The starting design is a nanobody that sits against a largely helical surface of PqqD, a peptide chaperone for pyrroloquinoline quinone biosynthesis, from Chthoniobacterales.

Target sequence: MPNTEINPQSRPALAPKVRLQTDQVTGKTVLLYPEGLLQLNSTAQAVVSRCDGKISVDDILCSLGEEYEVGVETLRSDVSEIFSELHQRRLLVFNL

Starting nanobody: QVQLVESGGGLVQPGGRLRLSCAASGFTGPIYEFQWYRQSPGTERELVAAIDPLIGRTDYGDSVKGRFTISRDNAKTTVYLEMNSLKPEDTATYYCSAFRIFERYWGRGTQVTVSS

Computed backbone of the complex, before any changes:
């Protein structure tokens, strides 16, 4: 229970040697890591682009809500799923 | 498992209209971006339209912009492609795709033929 929840005060960042980059051949945004790459869907890309290690999960939700005119509580469940999936793959870290 | 089933394809005259449907089932809850692609023999699949599940934004390929509209129902389990002012160049197999975070799923496709 405690270890499966993302702390809303934590500051997500790309894990070491992981980069967010636009693929120049396709124009698509990808996560690059030593073993390969993953293309992100549009929502996941919007979330990950805000993962700079400097703002909290709650700040990211507010920023997304403002830009896309969506309520923060509407976003929370979906964004938490994105964080959980990328954390499990060791593509994001969550610092306090 | 996600299952995508396209319908609504057929033969239509130039200038005509068609509505494609994509029934999506087997969801286990996470975010899916829905897309329509098309492919003619001897070509690569090209993006026709996309609808973002969370932020509601739509995108269109340049060749269909202003003529095609992607939408989804309130339950977000069916995605539509409204095709207006159809041209012979729109003849292709149309594929529905679901793109969950970093995983992509494909339907089997439906044929659209625009011919006199």
């Amino acid at each position: 229970m405690p270890n499966t929840e993302i702390n809303p005060q934590s500051r997500p960042a790309l894990a070491p040697k992981v980069r967010l980059q636009t693929d120049q051949v396709t124009g698509k945004t990808v996560l690059l890591y030593p073993e390969g790459l993953l293309q992100l869907n549009s929502t996941a890309q919007a979330v990950v682009s805000r993962c700079d290690g400097k703002i909290s999960v709650d700040d990211i939700l507010c920023s997304l809500g403002e830009e896309y005119e969506v309520g923060v509580e509407t976003l929370r469940s979906d964004v938490s799923e994105i964080f959980s999936e990328l954390h499990q793959r060791r593509l994001l870290v969550f610092n306090l | 498992q996600v299952q995508l089933v396209e319908s609504g394809g057929g033969l239509v005259q130039p200038g005509g209209r068609l509505r494609l449907s994509c029934a999506a089932s087997g969801f286990t809850g996470p975010i899916y971006e829905f897309q329509w692609y098309r492919q003619s023999p001897g070509t690569e699949r090209e993006l026709v339209a996309a609808i973002d599940p969370l932020i509601g934004r739509t995108d269109y390929g340049d060749s269909v912009k202003g003529r095609f509209t992607i939408s989804r129902d309130n339950a977000k389990t069916t995605v539509y492609l409204e095709m207006n002012s159809l041209k012979p160049e729109d003849t292709a197999t149309y594929y529905c795709s679901a793109f969950r975070i970093f995983e992509r799923y494909w339907g089997r496709g439906t044929q659209v033929t625009v011919s006199s």

All structures and binding effects here are computed and would need confirming by experiment. Numbering runs sequentially along each chain rather than following an antibody scheme.

In the nanobody's CDR3, Phe99 lies along the target's Gln39, Leu40 and Asn41, and Ile101 pairs its backbone with that of Asn41. Beside them, Arg100 forms salt bridges with the target's Glu81 and Glu85, and Phe102 rests against its Leu38, Glu85, Leu86 and Arg89. From CDR1 and CDR2, Glu33 and Asp52 hydrogen-bond to the target's Ser42 and Thr43 respectively, while Pro30, Ile31, Leu54 and Ile55 add packing. Each round makes replacements in the template, the best nanobody so far, and is judged against it.

Problem 1. Categorise leucine 54 to isoleucine with phenylalanine 99 to tryptophan: affinity-enhancing, affinity-reducing or affinity-neutral.

Solution. Strongly affinity-reducing, as predicted. In the template, Leu54 touches the target's Thr43, Leu75 and Asp78. Isoleucine branches closer to the backbone, and tryptophan puts a larger ring beside the target's Gln39 to Asn41. The variant has no reliable pose, so neither replacement can be singled out.

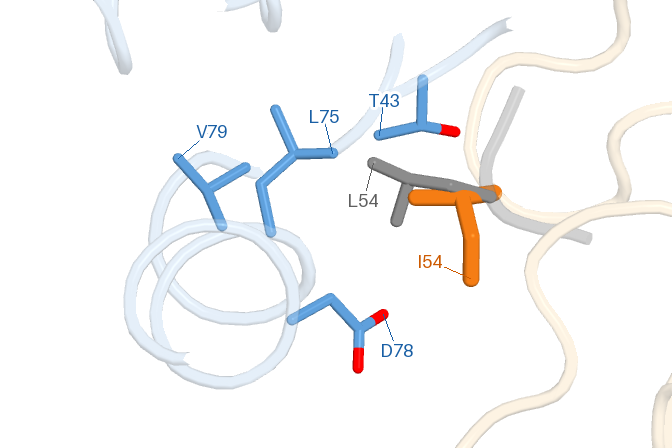
Leucine 54 to isoleucine near Thr43, Leu75, Asp78 and Val79, with the old side chain gray, the new one orange and target residues blue. Throughout, dashed lines are the polar contacts of just the one model drawn; the text goes by what most predictions agree on, which may be fewer bonds.

Problem 2. Gain, loss or no change from arginine 100 to leucine?

Solution. A large predicted loss, with no dependable placement on the target. Leucine cannot make arginine's salt bridges to the target's Glu81 and Glu85, which suggests that this template relies on them.

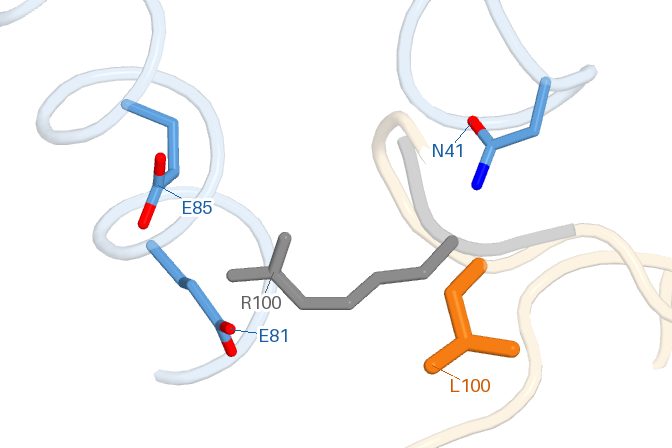
Arginine 100 to leucine, with the target's Asn41, Glu81 and Glu85.

Problem 3. How is binding affected by leucine 54 to serine with phenylalanine 99 to tryptophan?

Solution. Very negatively, in the model, and the pose is again uncertain. Serine offers much less surface to the target's Thr43, Leu75 and Asp78. Tryptophan is shared with round 1, but has not been tried alone.

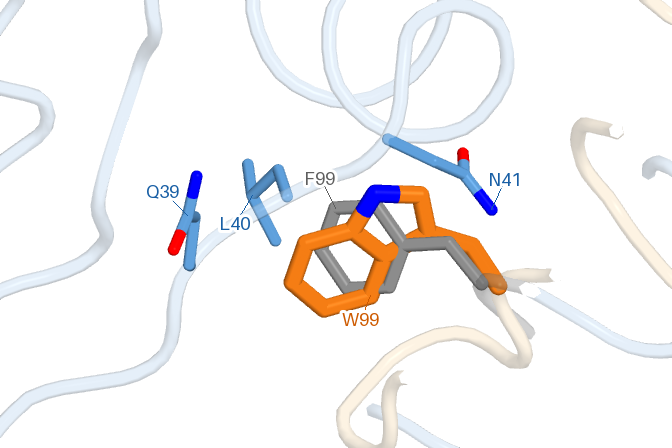
Phenylalanine 99 to tryptophan beside the target's Gln39, Leu40 and Asn41.

Problem 4. Rank phenylalanine 99 to glutamate with phenylalanine 102 to leucine against the template: which binds more strongly?

Solution. The template, by a wide predicted margin. The variant, which finds no convincing pose, gives up two rings that cover the target from Leu38 to Asn41 and around Leu86. It also brings negative charge to an already acidic surface. Either could contribute.

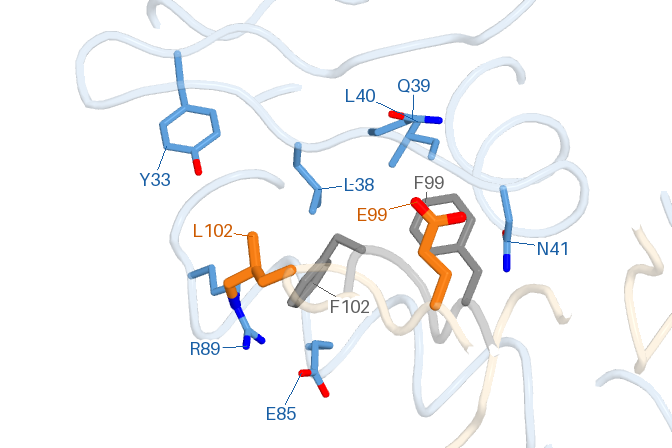
Phenylalanine 99 to glutamate and phenylalanine 102 to leucine, with target residues including Leu38, Asn41, Glu85 and Arg89.

Problem 5. Comment on whether this set favours or disfavours binding: glutamate 33 to tyrosine, aspartate 52 to glutamate, isoleucine 101 to leucine and phenylalanine 102 to tyrosine.

Solution. It is predicted to disfavour binding heavily. The set alters the hydrogen-bond partners of the target's Ser42 and Thr43, along with two side chains packed against its Glu85 helix. Without a trustworthy pose, the damage cannot be located.

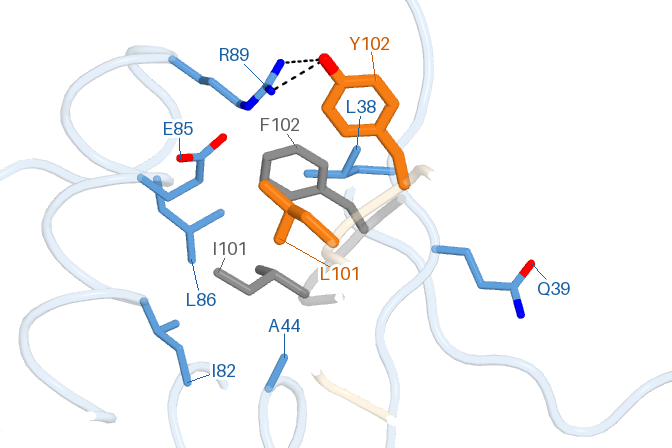
Isoleucine 101 to leucine and phenylalanine 102 to tyrosine near the target's Leu38, Ile82, Glu85, Leu86 and Arg89.

Problem 6. Categorise just isoleucine 101 to leucine with phenylalanine 102 to tyrosine: affinity-enhancing, affinity-reducing or affinity-neutral.

Solution. Affinity-reducing by prediction, though less so than round 5, which implicates the replacements at 33 and 52 there. Leu101 keeps isoleucine's contacts. Tyr102 hydrogen-bonds to the target's Glu85 but no longer packs against it or Leu86. A hydroxyl may suit this partly nonpolar spot poorly, though Leu101 could also matter.

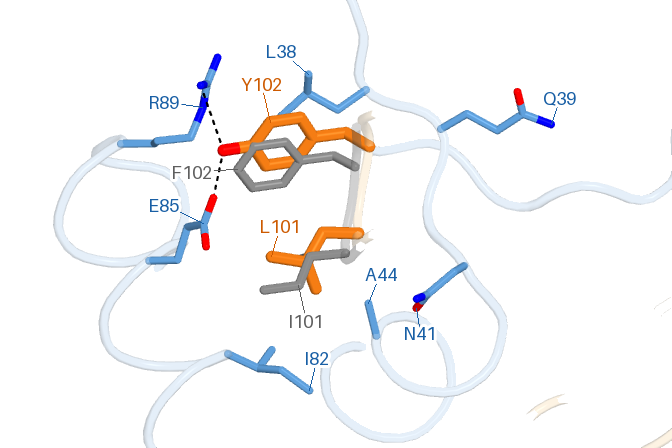
Isoleucine 101 to leucine and phenylalanine 102 to tyrosine, with the target's Leu38, Asn41, Ile82, Glu85 and Arg89.

Problem 7. Gain, loss or no change from proline 30 to lysine?

Solution. A predicted gain, and Lys30 enters the template. Proline leans on the target's Glu81, whereas lysine only grazes Asp78. So light a contact explains little, but positive charge near these acids, or a freer loop, may help.

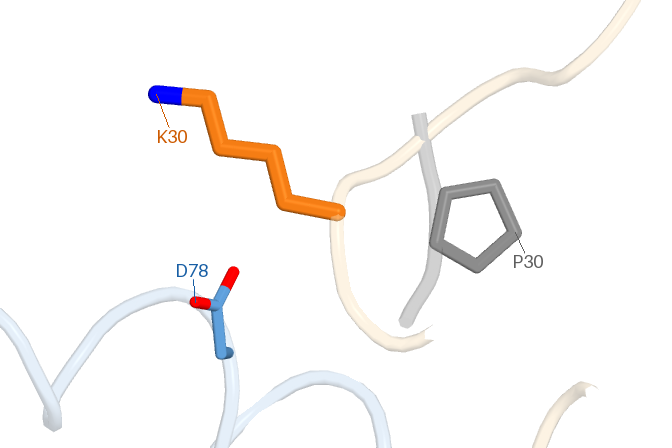
Proline 30 to lysine near the target's Asp78, with the old nanobody laid onto the new pose.

Problem 8. How is binding affected by tyrosine 32 to phenylalanine?

Solution. It isn't, really, according to the prediction, and the template stands. Tyr32 has no consistent contact and Phe32 only brushes the target's Asn41, so the hydroxyl seems to matter little in this pose.

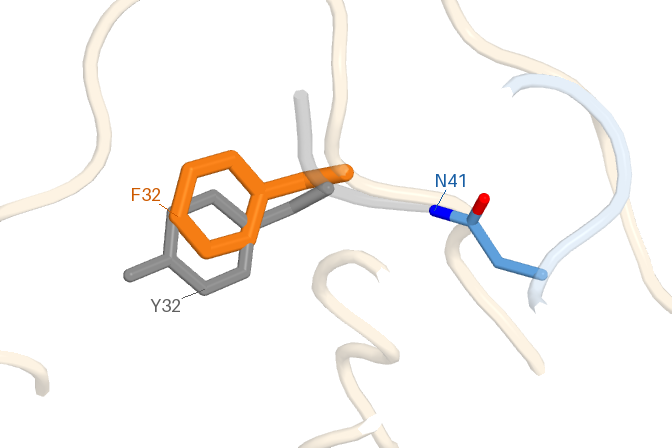
Tyrosine 32 to phenylalanine beside the target's Asn41.

Problem 9. Rank phenylalanine 102 to lysine with arginine 104 to asparagine against the template: which binds more strongly?

Solution. The template is expected to bind far more strongly, and the variant has no reliable pose. Arg104 merely skims the target's Gln39, while Phe102 packs against its Leu38, Leu86 and Arg89. Putting lysine among two leucines and a like charge is the likelier cause, though it is not isolated.

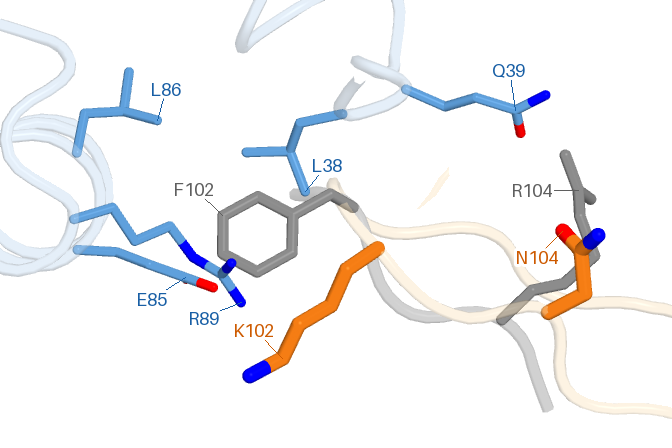
Phenylalanine 102 to lysine and arginine 104 to asparagine, with the target's Leu38, Gln39, Glu85, Leu86 and Arg89.

Problem 10. Comment on whether this set favours or disfavours binding: leucine 54 to serine, phenylalanine 99 to tryptophan, arginine 100 to leucine and arginine 104 to glutamine.

Solution. It favours binding in the model, and all four carry forward. The pose shifts. Trp99 covers the target's Gln39 to Asn41, and Leu100 trades the salt bridges for a hydrogen bond from its backbone to Asn41. Ser54 and Gln104 touch the target only lightly. In CDR1, Ile31 loses contacts, while Lys30 gains a salt bridge to the target's Asp78 and Tyr32 settles against Asn41.

Three of these replacements featured in large predicted losses in rounds 2 and 3. Their value evidently depends on context, perhaps because the shifted pose lets CDR1 engage the acidic helix in place of Arg100.

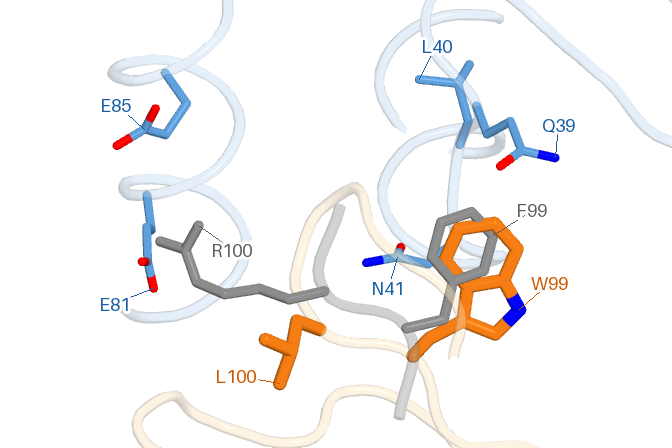
Phenylalanine 99 to tryptophan and arginine 100 to leucine, with the target's Gln39, Leu40, Asn41, Glu81 and Glu85.

Problem 11. Categorise tyrosine 32 to phenylalanine with arginine 57 to lysine: affinity-enhancing, affinity-reducing or affinity-neutral.

Solution. Affinity-reducing, as computed. Phe32 keeps the ring's packing but drops the hydrogen bond that Tyr32 now makes to the target's Glu81. Lys57 stays against the target's Tyr68 but lacks arginine's salt bridge to Glu67. Either loss could count.

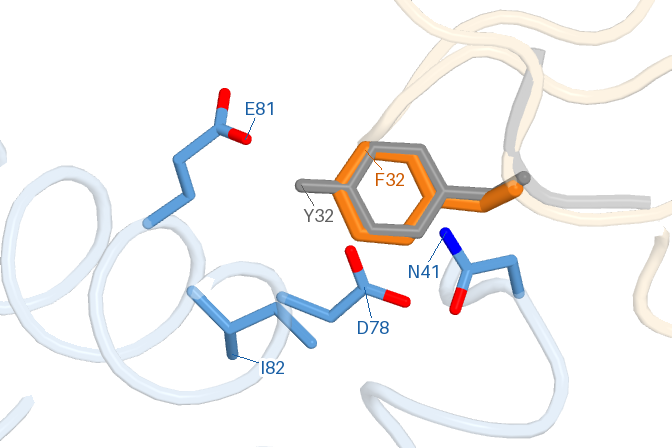
Tyrosine 32 to phenylalanine among the target's Asn41, Asp78, Glu81 and Ile82.

Problem 12. Gain, loss or no change from glycine 29 to arginine, tyrosine 32 to phenylalanine, proline 53 to leucine and arginine 57 to tyrosine?

Solution. A predicted loss. Positions 29 and 53 make no lasting contact before or after. As in round 11, the links to the target's Glu81 and Glu67 go, and Trp99 also leaves its Leu40. New hydrogen bonds from Glu33 and Asp52 to the target's Ser42 and Thr43 apparently fail to compensate.

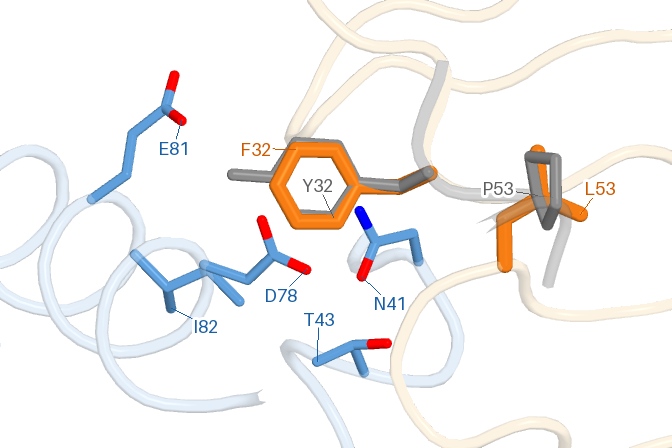
Tyrosine 32 to phenylalanine and proline 53 to leucine, with the target's Asn41, Thr43, Asp78, Glu81 and Ile82.

Problem 13. How is binding affected by tyrosine 32 to phenylalanine with aspartate 52 to isoleucine?

Solution. Positively, by prediction, and both join the template. Since the shift, Asp52 has lain near the like charge of the target's Asp78. Isoleucine removes that repulsion and packs against the target's Tyr68. Phe32 rests on the target's Asp78, Glu81 and Ile82, giving up the hydrogen bond to Glu81, while Lys30 gains a salt bridge to that acid and a hydrogen bond to Ser77. Phe32 has accompanied no earlier gain, so Ile52 is the more plausible source, though it is not tested alone.

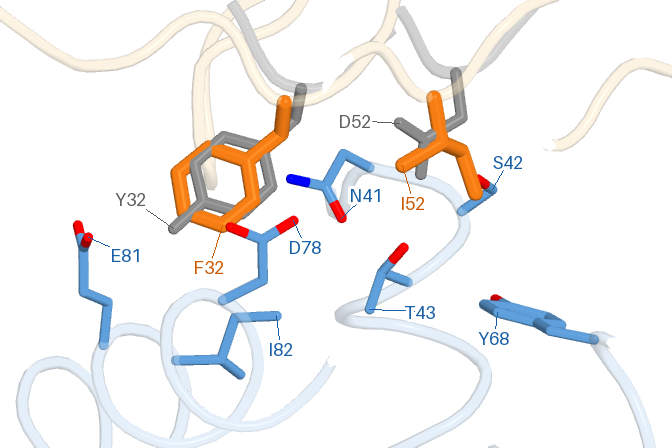
Tyrosine 32 to phenylalanine and aspartate 52 to isoleucine, with target residues including Tyr68, Asp78, Glu81 and Ile82.

Problem 14. Rank isoleucine 101 to glutamate against the template: which binds more strongly?

Solution. The template appears stronger in the model. Ile101 packs against the target's Glu81, Ile82 and Glu85. Glutamate hydrogen-bonds to the backbone of Ile82, but sets a negative charge beside both acids and loses the backbone-to-backbone pairing with Asn41. Repulsion and poorer nonpolar packing probably outweigh the new bond.

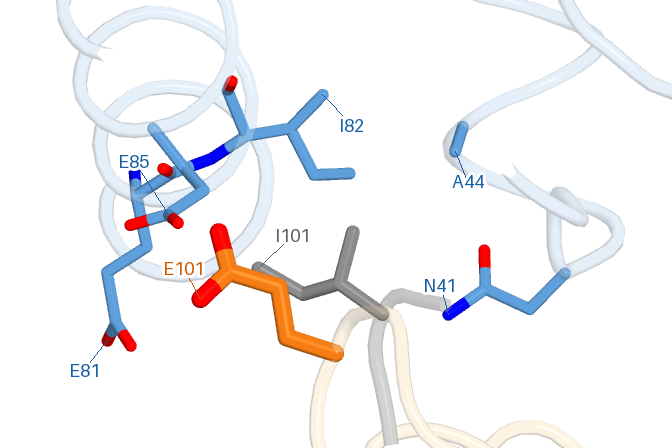
Isoleucine 101 to glutamate, with the target's Asn41, Ala44, Glu81, Ile82 and Glu85.

Problem 15. Comment on whether arginine 57 to methionine with isoleucine 101 to threonine favours or disfavours binding.

Solution. The pair is predicted to disfavour it. Met57 preserves the packing against the target's Tyr68. The smaller, more polar Thr101 loses touch with the target's Glu81 and no longer pairs backbone to backbone with Asn41. Ile52 and Phe102 also shed contacts. This fits a preference for isoleucine at 101, although Met57 may share the cost.

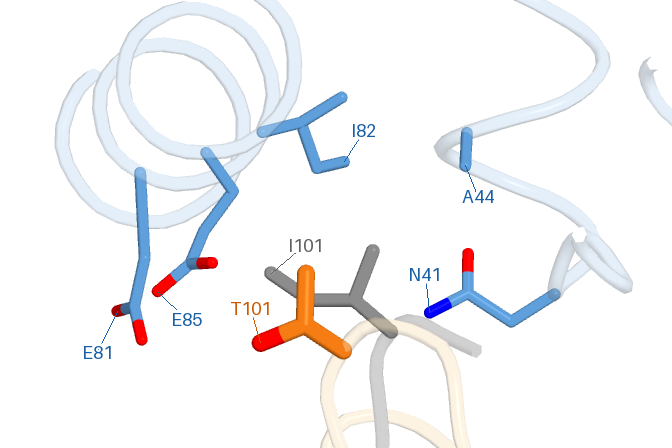
Isoleucine 101 to threonine, with the target's Asn41, Ala44, Glu81, Ile82 and Glu85.

Problem 16. Categorise glycine 29 to arginine with proline 53 to leucine: affinity-enhancing, affinity-reducing or affinity-neutral.

Solution. Affinity-enhancing, as predicted, and both are kept. Neither position holds a contact with the target before or after, so contacts do not explain the gain. Altered loop flexibility or long-range attraction to the acidic surface might. The same pair belongs to the weaker variant of round 12, in different company.

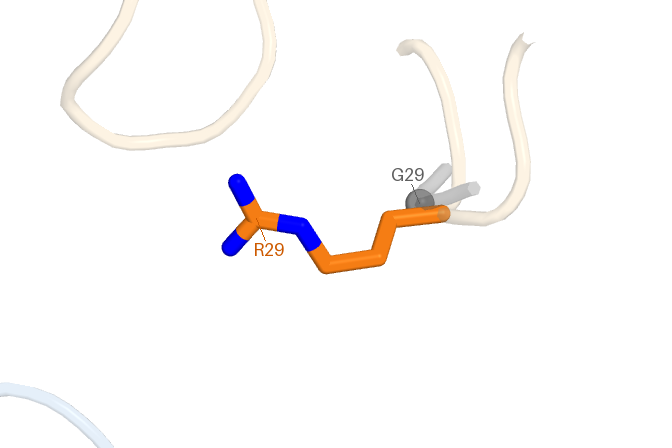
Glycine 29 to arginine, with no target residue close enough to be drawn.

Problem 17. Gain, loss or no change from phenylalanine 32 to leucine?

Solution. A predicted loss, so Phe32 stays. Its ring spreads over the target's Asp78, Glu81 and Ile82, whereas leucine only just reaches Asn41 and Asp78. This pose seems to need the broader aromatic surface.

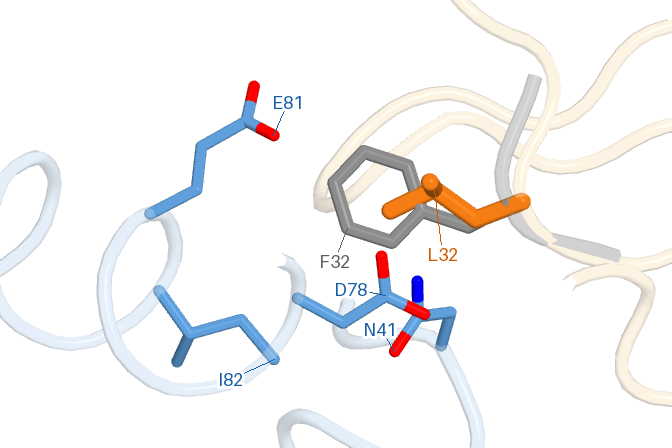
Phenylalanine 32 to leucine, with the target's Asn41, Asp78, Glu81 and Ile82.

The best design overall comes from round 16 and combines the replacements of rounds 7, 10, 13 and 16. It is predicted to bind far better than the start, with a confidently modelled interface.

Final nanobody: QVQLVESGGGLVQPGGRLRLSCAASGFTRKIFEFQWYRQSPGTERELVAAIILSIGRTDYGDSVKGRFTISRDNAKTTVYLEMNSLKPEDTATYYCSAWLIFEQYWGRGTQVTVSS

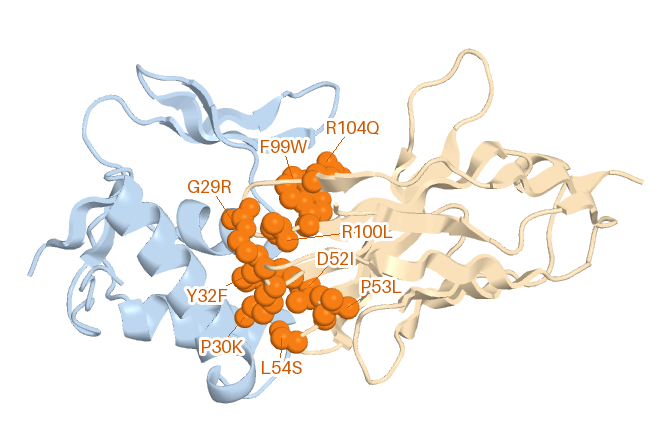
The whole final complex, with the target pale blue, the nanobody pale orange and side chains that differ from the start as orange spheres.

For this target, the predictions favour a binder whose backbone at 100 and 101 hydrogen-bonds to the target's Asn41, with large nonpolar side chains around it. Trp99 covers the target's Gln39 to Asn41, Ile101 meets its Glu81, Ile82 and Glu85, and Phe102 lies among its Leu38, Leu40, Glu85, Leu86 and Arg89. Along the acidic helix, they favour a positive charge at 30 to bridge the target's Asp78 and Glu81, and an aromatic ring at 32. Binder residues Ile52, Ile55 and Arg57 pack around the target's Tyr68, while Glu33 and Ser54 hydrogen-bond to its Ser42 and Asp78 respectively.

The predictions argue against negative charge beside the target's Asp78, Glu81 or Glu85, and against shrinking the ring at 32. Every variant that replaces the binder's Ile101, Phe102 or Arg57 fares worse, though mostly alongside other replacements. These preferences belong to a particular pose, and a replacement that is costly alone can still be part of a favourable combination.